Variants of a minibinder against a Rothia RNA pseudouridylate synthase

A protein surface rich in arginine and lysine poses an awkward problem of recognition. It offers many partners for salt bridges, but these long, flexible side chains are already well solvated, and a binder must compensate for the water it displaces. The site studied here, on an RNA pseudouridylate synthase from Rothia, spread such residues among polar and nonpolar neighbors in loops, strands and helices. All structures and binding effects described here were computed, not measured.

Target sequence: MRRINRHLAPKPLPQRKGIDAVSFVLPDAGDPEDDTLGASTVLDYLVARFYPHQRSLFTSRFDRDEVKDASGQAVAPDAPLTGQKIWYYRELGVEKPVPFDMPVLYEDEWVLAIDKPHFLPTTPNGSFVAHTALTQLRVREINPDLIPIHRLDRATAGVVLFAKTPEARAPFQTMFQRREPTKTYEAVAAPVAGLEVGQSLTVRSRIDNQHGALQVAHTGVELLPGDTGPLPVETKAERRERRRSGASFEGLNAQSRITCLKVFKLAGGVLPAVSEANPALPLPAAGATLAHYLLEPHTGKTHQLRVHLAAAGAPIVGDVVYPAVLPIAEDEPALPLQLLARSLTFPHPFTGELVTVRSGRQLALTPQG

Starting binder, 67 residues in three helices: GKLEEMKAELRELLADAKDSNDENDYDYFLTQLEEIAYKYKNVPPDYEALELAQKIEETVYDKMAIQ

The predicted pose of the binder on its target:
């Protein structure tokens, strides 16, 4: 185990059943720029900020001394808000179950590749802590050191890599930073106007995360026939120069190649009945014309392929966020987002070999072939 | 000295974390903070170094909370 400077990276709470503690910097009541949400104590603030309907759940963490400061001392629930940093376990009490079928696709000394199902988050986020690929794999593989190398959207299925040891983390993550892997995805959507079978479209755009929103901000869309060269990557030197001038990067930051593989009619009886809880979910009708796509992202921006196909006029079937957020009460296992991370090919940082990992899954609407 | 080298690396990492809109980078930034902690394992941090490390984590977790 590597010795690190724990003053820089404190871990006052151990990992518990595959779940790391989270940290949070509390507001300072003495700072007029900090918003205390009307709270005067640590507990009242956390309830107001994160758990307004689950006070008793969060109170129990304090009763068990599971809210700690960087030194490992228990934080009192009635402590004042002084801008302190705390650690605690996120527990939601009740999480909706998600199937955990995650076959191993490739494994060696450094990396584990799994075939993630739709609806299982890659890592803890929002409403999911225990029911994530990372949490479940740490328990199943008896390896608390697992971390993701990259992520898929919760709704997306397919290939995901995890680093097995601390020494593997930076080499594999840096490989992704340098855009060295080749990724292929598959999707089902309506045909893109003017895009014939075998033809490709390049989509370039700007994608920005939006705090507190389900959708990304998506601007500057360019639809270009065929294949184009990759977007330029800002070098470290260029980034430093831009920062010295005070300028923000405002250029396009996302690119995908979309290839139409097949146009087909949806056969009757392919879709099972959609749950009555999800009446707003758009269903393609029997006989609807759909297309099967190969998607090749050059970049890895949040929701990129979803917004790119939607911008081409062909939102992915089963998407409840793009082009519009739908009032869907529950996941629809019969019609998940028709997006699959099909393959990942990468130069192995330790062996030098080119490794290809392929999902064994099929999208529900893909024509039987 | 070593402390100033460490703080320079922490400042650069914080700037990169603030600029990132790629959710695949968030685990990378946390890993890079640990790499700095390993590289400088014998260098006592000052208040500024601790504040920089705290801000890196805060920046990453705030972006993850879009989640």
């Amino acid at each position: 185990m590597r010795r690190i400077n724990r003053h820089l990276a404190p871990k006052p709470l151990p990992q518990r059943k595959g779940i790391d503690a989270v940290s949070f910097v509390l507001p300072d009541a003495g700072d007029p720029e900090d918003d205390t949400l009307g709270a005067s104590t640590v507990l009242d603030y956390l309830v107001a900020r994160f758990y307004p309907h689950q006070r008793s759940l969060f109170t129990s963490r304090f009763d068990r001394d599971e809210v700690k400061d960087a030194s490992g001392q228990a934080v009192a629930p009635d402590a004042p808000l002084t801008g302190q940093k705390i650690w605690y376990y996120r527990e939601l009490g009740v999480e909706k179950p998600v199937p955990f079928d995650m076959p191993v696709l490739y494994e060696d000394e450094w990396v584990l590749a799994i075939d993630k199902p739709h609806f299982l988050p890659t890592t803890p986020n929002g409403s999911f802590v225990a029911h994530t690929a990372l949490t479940q794999l740490r328990v199943r593989e008896i390896n608390p050191d697992l971390i993701p190398i990259h992520r898929l959207d919760r709704a997306t299925a397919g290939v995901v890599l995890f680093a097995k040891t601390p020494e593997a983390r930076a080499p594999f993550q840096t490989m992704f930073q340098r855009r060295e892997p080749t990724k292929t995805y598959e999707a089902v959507a309506a045909p893109v106007a003017g895009l014939e079978v075998g033809q490709s479209l390049t989509v370039r755009s700007r994608i920005d995360n939006q705090h507190g929103a389900l959708q990304v901000a998506h601007t500057g869309v360019e639809l270009l026939p065929g294949d184009t060269g990759p977007l330029p990557v800002e070098t470290k030197a260029e980034r430093r120069e831009r920062r010295r001038s005070g300028a923000s990067f405002e250029g396009l930051n996302a690119q995908s190649r979309i290839t139409c593989l097949k146009v087909f009619k949806l056969a009757g009886g392919v879709l099972p009945a959609v749950s009555e809880a999800n009446p707003a979910l758009p269903l393609p009708a029997a006989g609807a014309t759909l297309a099967h796509y190969l998607l090749e992202p050059h970049t890895g921006k949040t929701h990129q392929l979803r917004v790119h196909l939607a911008a081409a006029g062909a939102p992915i079937v089963g998407d409840v966020v793009y082009p519009a957020v739908l009032p869907i009460a529950e996941d629809e296992p019969a019609l998940p987002l028709q997006l699959l991370a099909r393959s990942l090919t990468f130069p192995h940082p330790f062996t030098g070999e080119l490794v290809t990992v392929r999902s064994g899954r099929q999208l529900a609407l893909t024509p039987q072939g | 000295g070593k402390l100033e080298e460490m703080k320079a690396e922490l400042r650069e990492l914080l700037a990169d974390a603030k600029d990132s809109n790629d959710e695949n980078d968030y685990d990378y930034f946390l890993t890079q903070l640990e790499e700095i902690a390993y590289k400088y394992k014998n260098v006592p941090p000052d208040y500024e170094a601790l504040e920089l490390a705290q801000k890196i984590e805060e920046t990453v977790y705030d972006k993850m909370a879009i989640q």

The first candidate changed Asp27 to Phe in the binder's second helix. The aspartate had rested against target Pro148 and formed a salt bridge with Arg151. In predicted binding, the mutation made the binder far superior to the starting design. The ring lay against target Thr123, Pro148, Ile149, His150, Arg151 and Gln173, suggesting that filling this pocket was worth much more than the ion pair. Phe27 was carried forward.

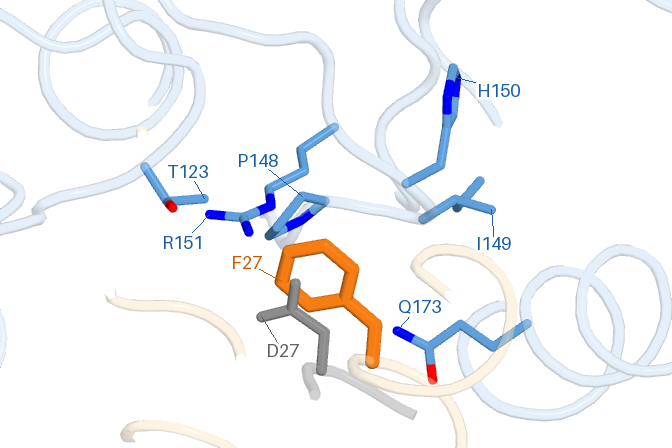
Asp27 to Phe, with the old side chain gray, the new one orange, and target residues including Pro148, His150 and Arg151 blue. Throughout, dashed lines are the polar contacts of just the one model drawn; some don't hold up in repeat predictions, and the text doesn't count them.

Further along that helix, Ile36 to Trp enlarged a residue that only grazed target Leu8. With this mutation, the complex was predicted to be about as stable as before. Tryptophan found no lasting partner on the target, so its extra surface apparently went unused, and Ile36 stayed.

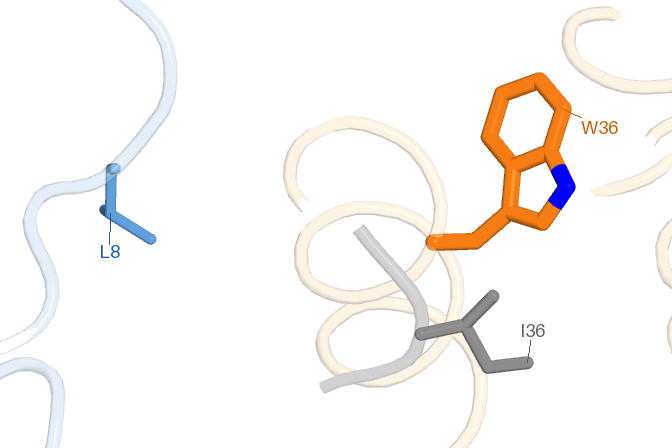
Ile36 to Trp, beside target Leu8.

In the first helix, Glu12 to Ala removed a carboxylate paired with target Arg243. Computed binding stayed about level. Alanine made no steady contact, which suggested that the salt bridge contributed little on balance. Glu12 was retained.

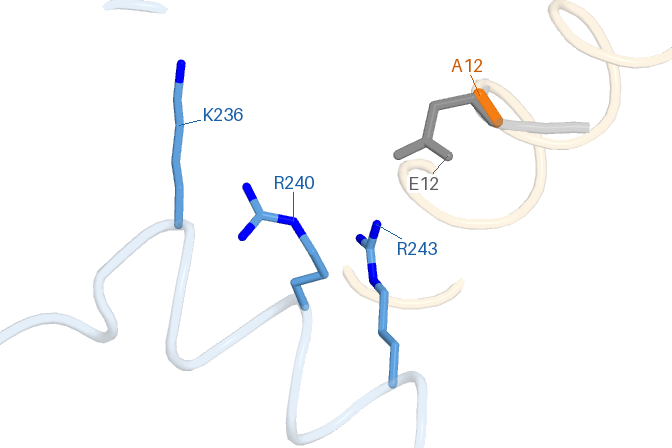
Glu12 to Ala, with target Lys236, Arg240 and Arg243.

Tyr28 to Leu replaced a second-helix ring that lay against target Gln173, Thr174 and Gln177. The candidate was predicted to bind better than the best design so far. Leucine kept both glutamines and reached Ala170 in place of Thr174, while binder Asn24 met target Phe176 and binder Asp25 hydrogen-bonded to Gln177. The smaller aliphatic side chain probably fitted this target helix more comfortably. Leu28 was carried forward with Phe27.

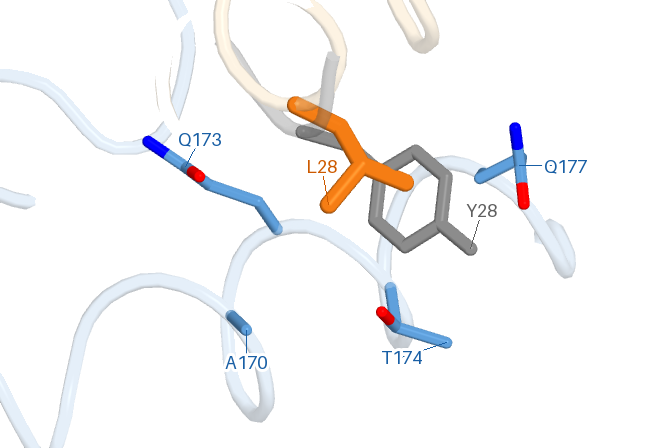
Tyr28 to Leu, with target Ala170, Gln173, Thr174 and Gln177.

Pro45 to Leu altered the loop after the second helix, where proline touched target His7 and Leu8. The modelled complex was about as stable with the mutation as without it. Leucine lost those contacts, although new ones in the third helix, such as binder Leu50 against target Val25, may have compensated. Pro45 remained.

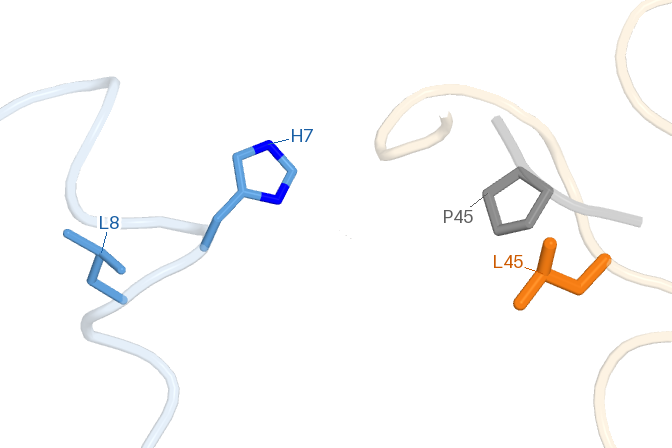
Pro45 to Leu, near target His7 and Leu8.

Asp62 to Arg reversed a charge in the third helix, where the aspartate hydrogen-bonded to target His211. Predicted binding hardly moved. Arginine leaned on the same histidine, apparently exchanging one modest interaction for another, and was not adopted.

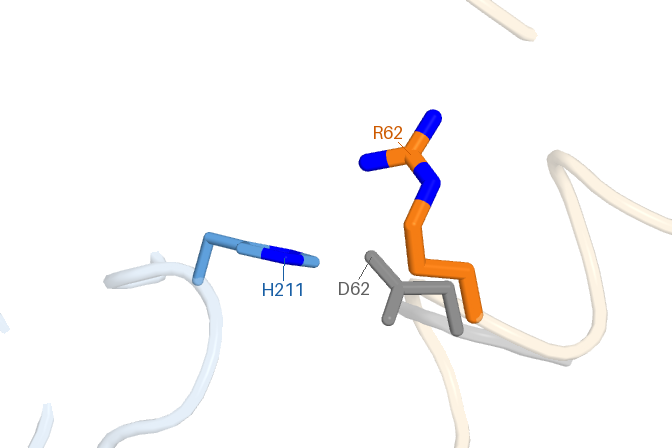
Asp62 to Arg, beside target His211.

Asn21 to Asp added a charge to the loop between the first two helices. The asparagine had hydrogen-bonded to target Asp208, to the backbone of Ile207 and, through its own backbone, to Lys301. In computed binding, this candidate was on par with the best design so far. Aspartate sat near the like charge of Asp208 but bonded to the backbone of target Asn209, perhaps offsetting the repulsion. Asn21 was kept.

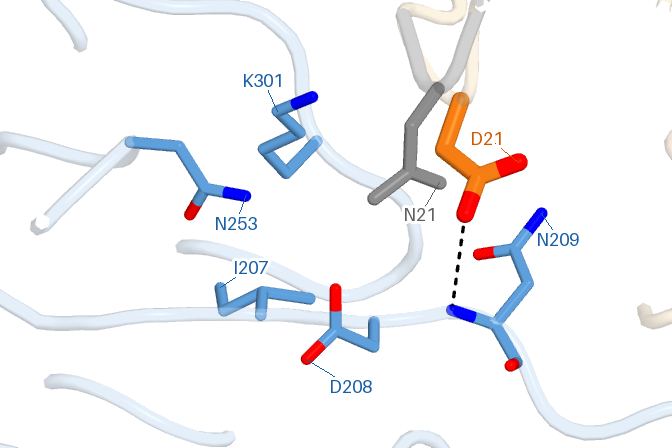
Asn21 to Asp, with target Ile207, Asp208, Asn209 and Lys301.

Glu12 to Arg put a positive charge where the first-helix glutamate now paired with target Arg240 and Arg243. Given this mutation, the complex was expected to remain about as stable. Arginine held no steady contact and may simply have turned toward solvent. As with alanine, losing the salt bridges seemed to cost little, and Glu12 stayed.

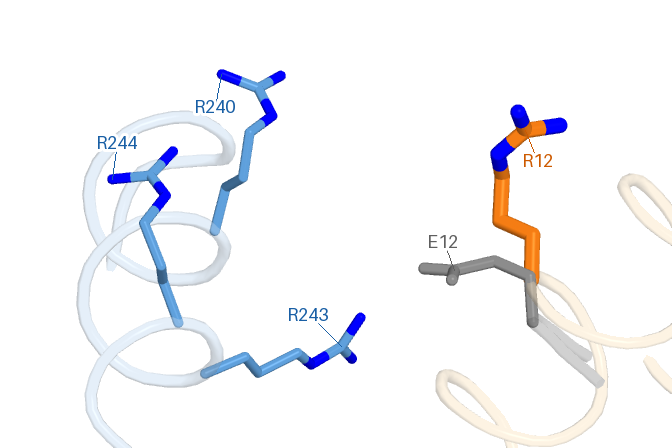
Glu12 to Arg, with target Arg240, Arg243 and Arg244.

Met64 to Tyr lay near the end of the third helix. Methionine had pressed against target Arg151, while its backbone hydrogen-bonded to Asn125 and Arg151. Predicted binding went down. Tyrosine preserved only the backbone bond to Arg151, and binder Leu28 lost touch with target Ala170. A rigid ring probably could not follow the path of the flexible methionine, and contacts gained elsewhere did not appear to make up for it. Met64 was retained.

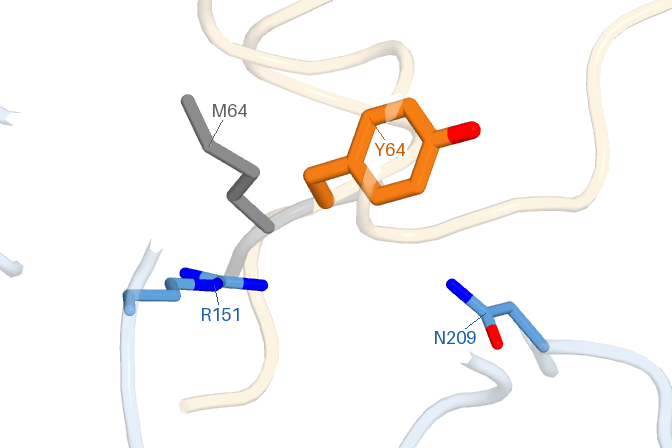
Met64 to Tyr, with target Arg151 and Asn209.

At the binder's C terminus, Gln67 to Ile replaced a residue that touched and hydrogen-bonded to target Asn125 and Arg154. The mutation left predicted affinity comparable to that of the best design so far. Isoleucine still touched both, kept the backbone bond to Arg154 and reached target Phe128, so nonpolar contact may have balanced the lost hydrogen bonds. It was not carried forward.

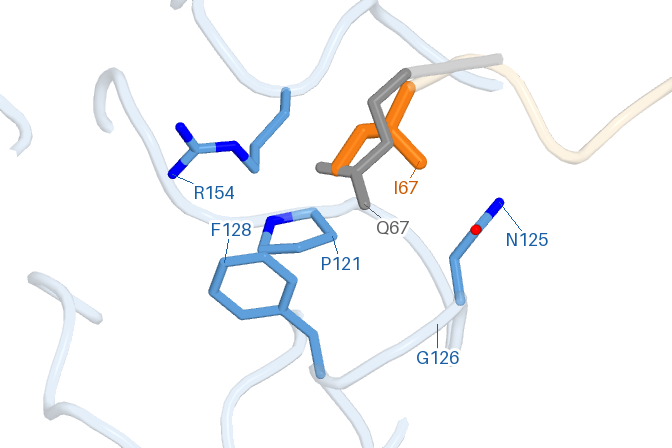
Gln67 to Ile, with target Asn125, Phe128 and Arg154.

Tyr38 to Asp exchanged a second-helix ring resting on target Arg3 for a carboxylate. The resulting complex had much the same computed stability. Despite its complementary charge, aspartate formed no lasting contact, implying that the ring had contributed little. Tyr38 remained.

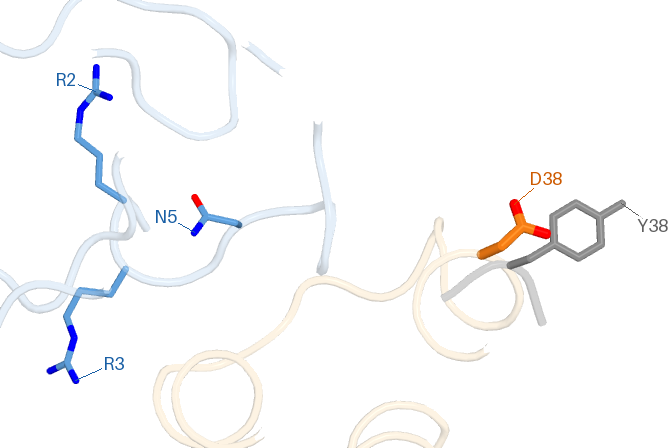
Tyr38 to Asp, near target Arg2, Arg3 and Asn5.

Ala15 to Glu introduced an acid into the first helix, where alanine touched target Arg243. Modelled binding was essentially unchanged. Glutamate lay against that arginine and bonded to it through the backbone, but made no salt bridge, possibly because binder Glu12, Asp16 and Asp19 already engaged the charge. Ala15 stayed.

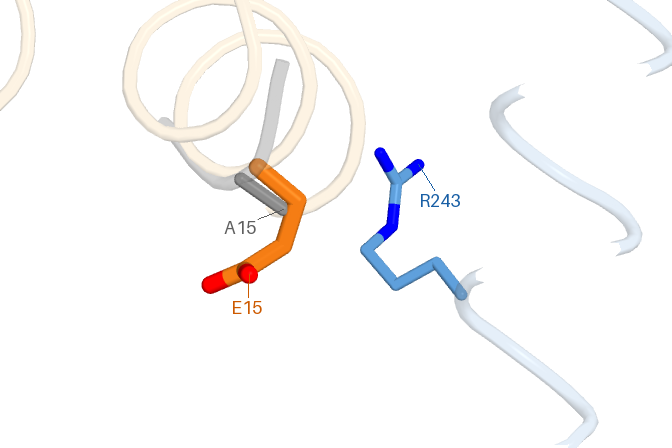
Ala15 to Glu, beside target Arg243.

Leu28 to Trp placed a large ring where leucine fitted against target Ala170, Gln173 and Gln177. In predicted binding, the candidate was inferior to the best design so far. Tryptophan kept the glutamines and hydrogen-bonded to target Thr174 but left Ala170, while binder Asn24 and Asp25 lost their contacts with target Phe176 and Gln177. This resembled the arrangement with tyrosine, supporting the inference that bulky aromatics fitted less well here. Leu28 was kept.

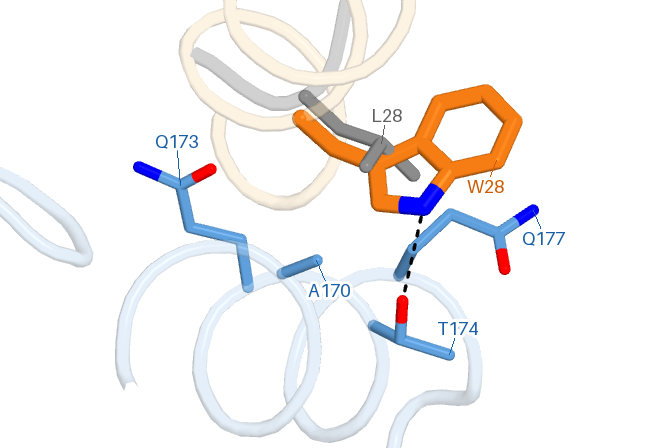
Leu28 to Trp, with target Ala170, Gln173, Thr174 and Gln177.

Leu50 to Phe enlarged a third-helix residue that merely brushed target His7 and Leu8. With phenylalanine in place, the complex was predicted to be about equally stable. The ring made the same glancing contacts, presumably too remote to bury much surface, and was not adopted.

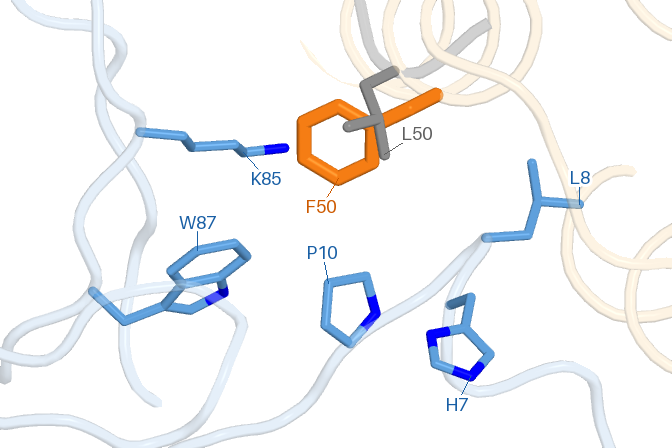
Leu50 to Phe, with target residues including His7, Leu8 and Lys85.

Glu34 to Asp shortened a second-helix side chain that formed a salt bridge with target Arg169. Computed binding held roughly steady. Aspartate scarcely reached Arg169 or target Ile4, so this ion pair also appeared dispensable. Glu34 remained.

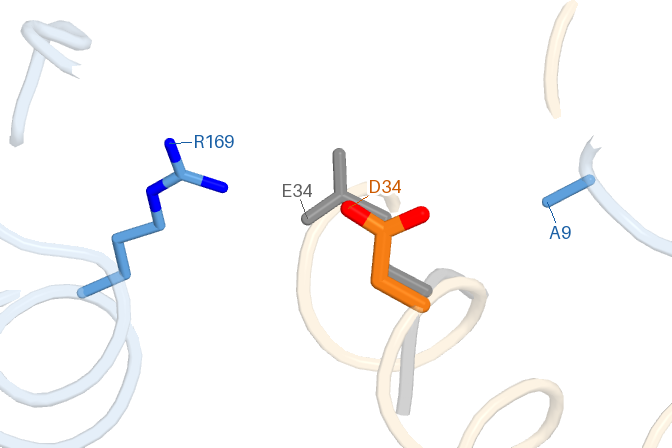
Glu34 to Asp, with target Ala9 and Arg169.

Val43 to Ala trimmed a loop residue in marginal contact with target Asn5. The candidate was expected to bind about as well as the best design so far. Alanine only skimmed target His7, consistent with a position at the fringe of the interface, and Val43 was retained.

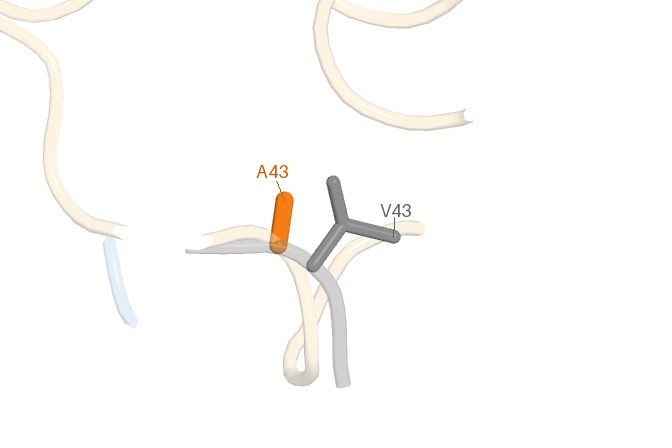
Val43 to Ala, with no target residue near enough to be drawn.

The best design overall combined Asp27 to Phe with Tyr28 to Leu, and was predicted to bind far better than the starting design.

Its sequence: GKLEEMKAELRELLADAKDSNDENDYFLFLTQLEEIAYKYKNVPPDYEALELAQKIEETVYDKMAIQ

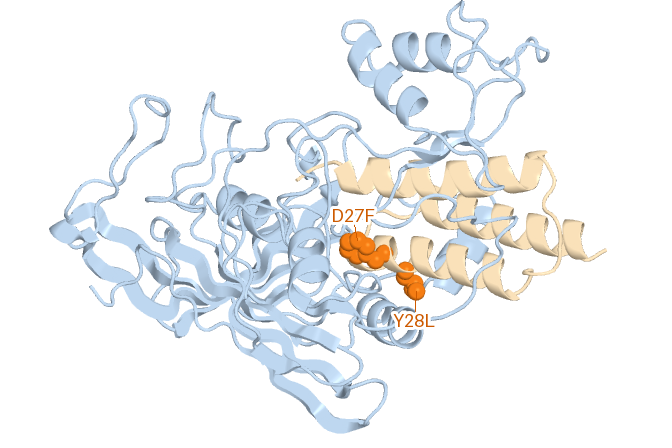
The final complex, with the target pale blue, the binder pale orange, and binder Phe27 and Leu28 as orange spheres.

The predictions favored a nonpolar center on the binder's second helix: an aromatic ring at position 27, in the pocket around target Pro148, His150 and Arg151, and a compact aliphatic side chain at 28, against target Ala170, Gln173 and Gln177. At binder position 64 they preferred flexible methionine against target Arg151. Around this center, binder Asp16 and Asp19 paired with the basic target helix bearing Arg243, and binder Glu23 with target Arg151, although no candidate tested their importance.

By the same predictions, the choices to avoid were aspartate at binder position 27, tyrosine or tryptophan at 28, and tyrosine at 64. Single changes to peripheral charges, or larger side chains at positions that scarcely reached the target, made little computed difference. For all its positive charge, this site responded most in the models to how well a few side chains fitted its shape.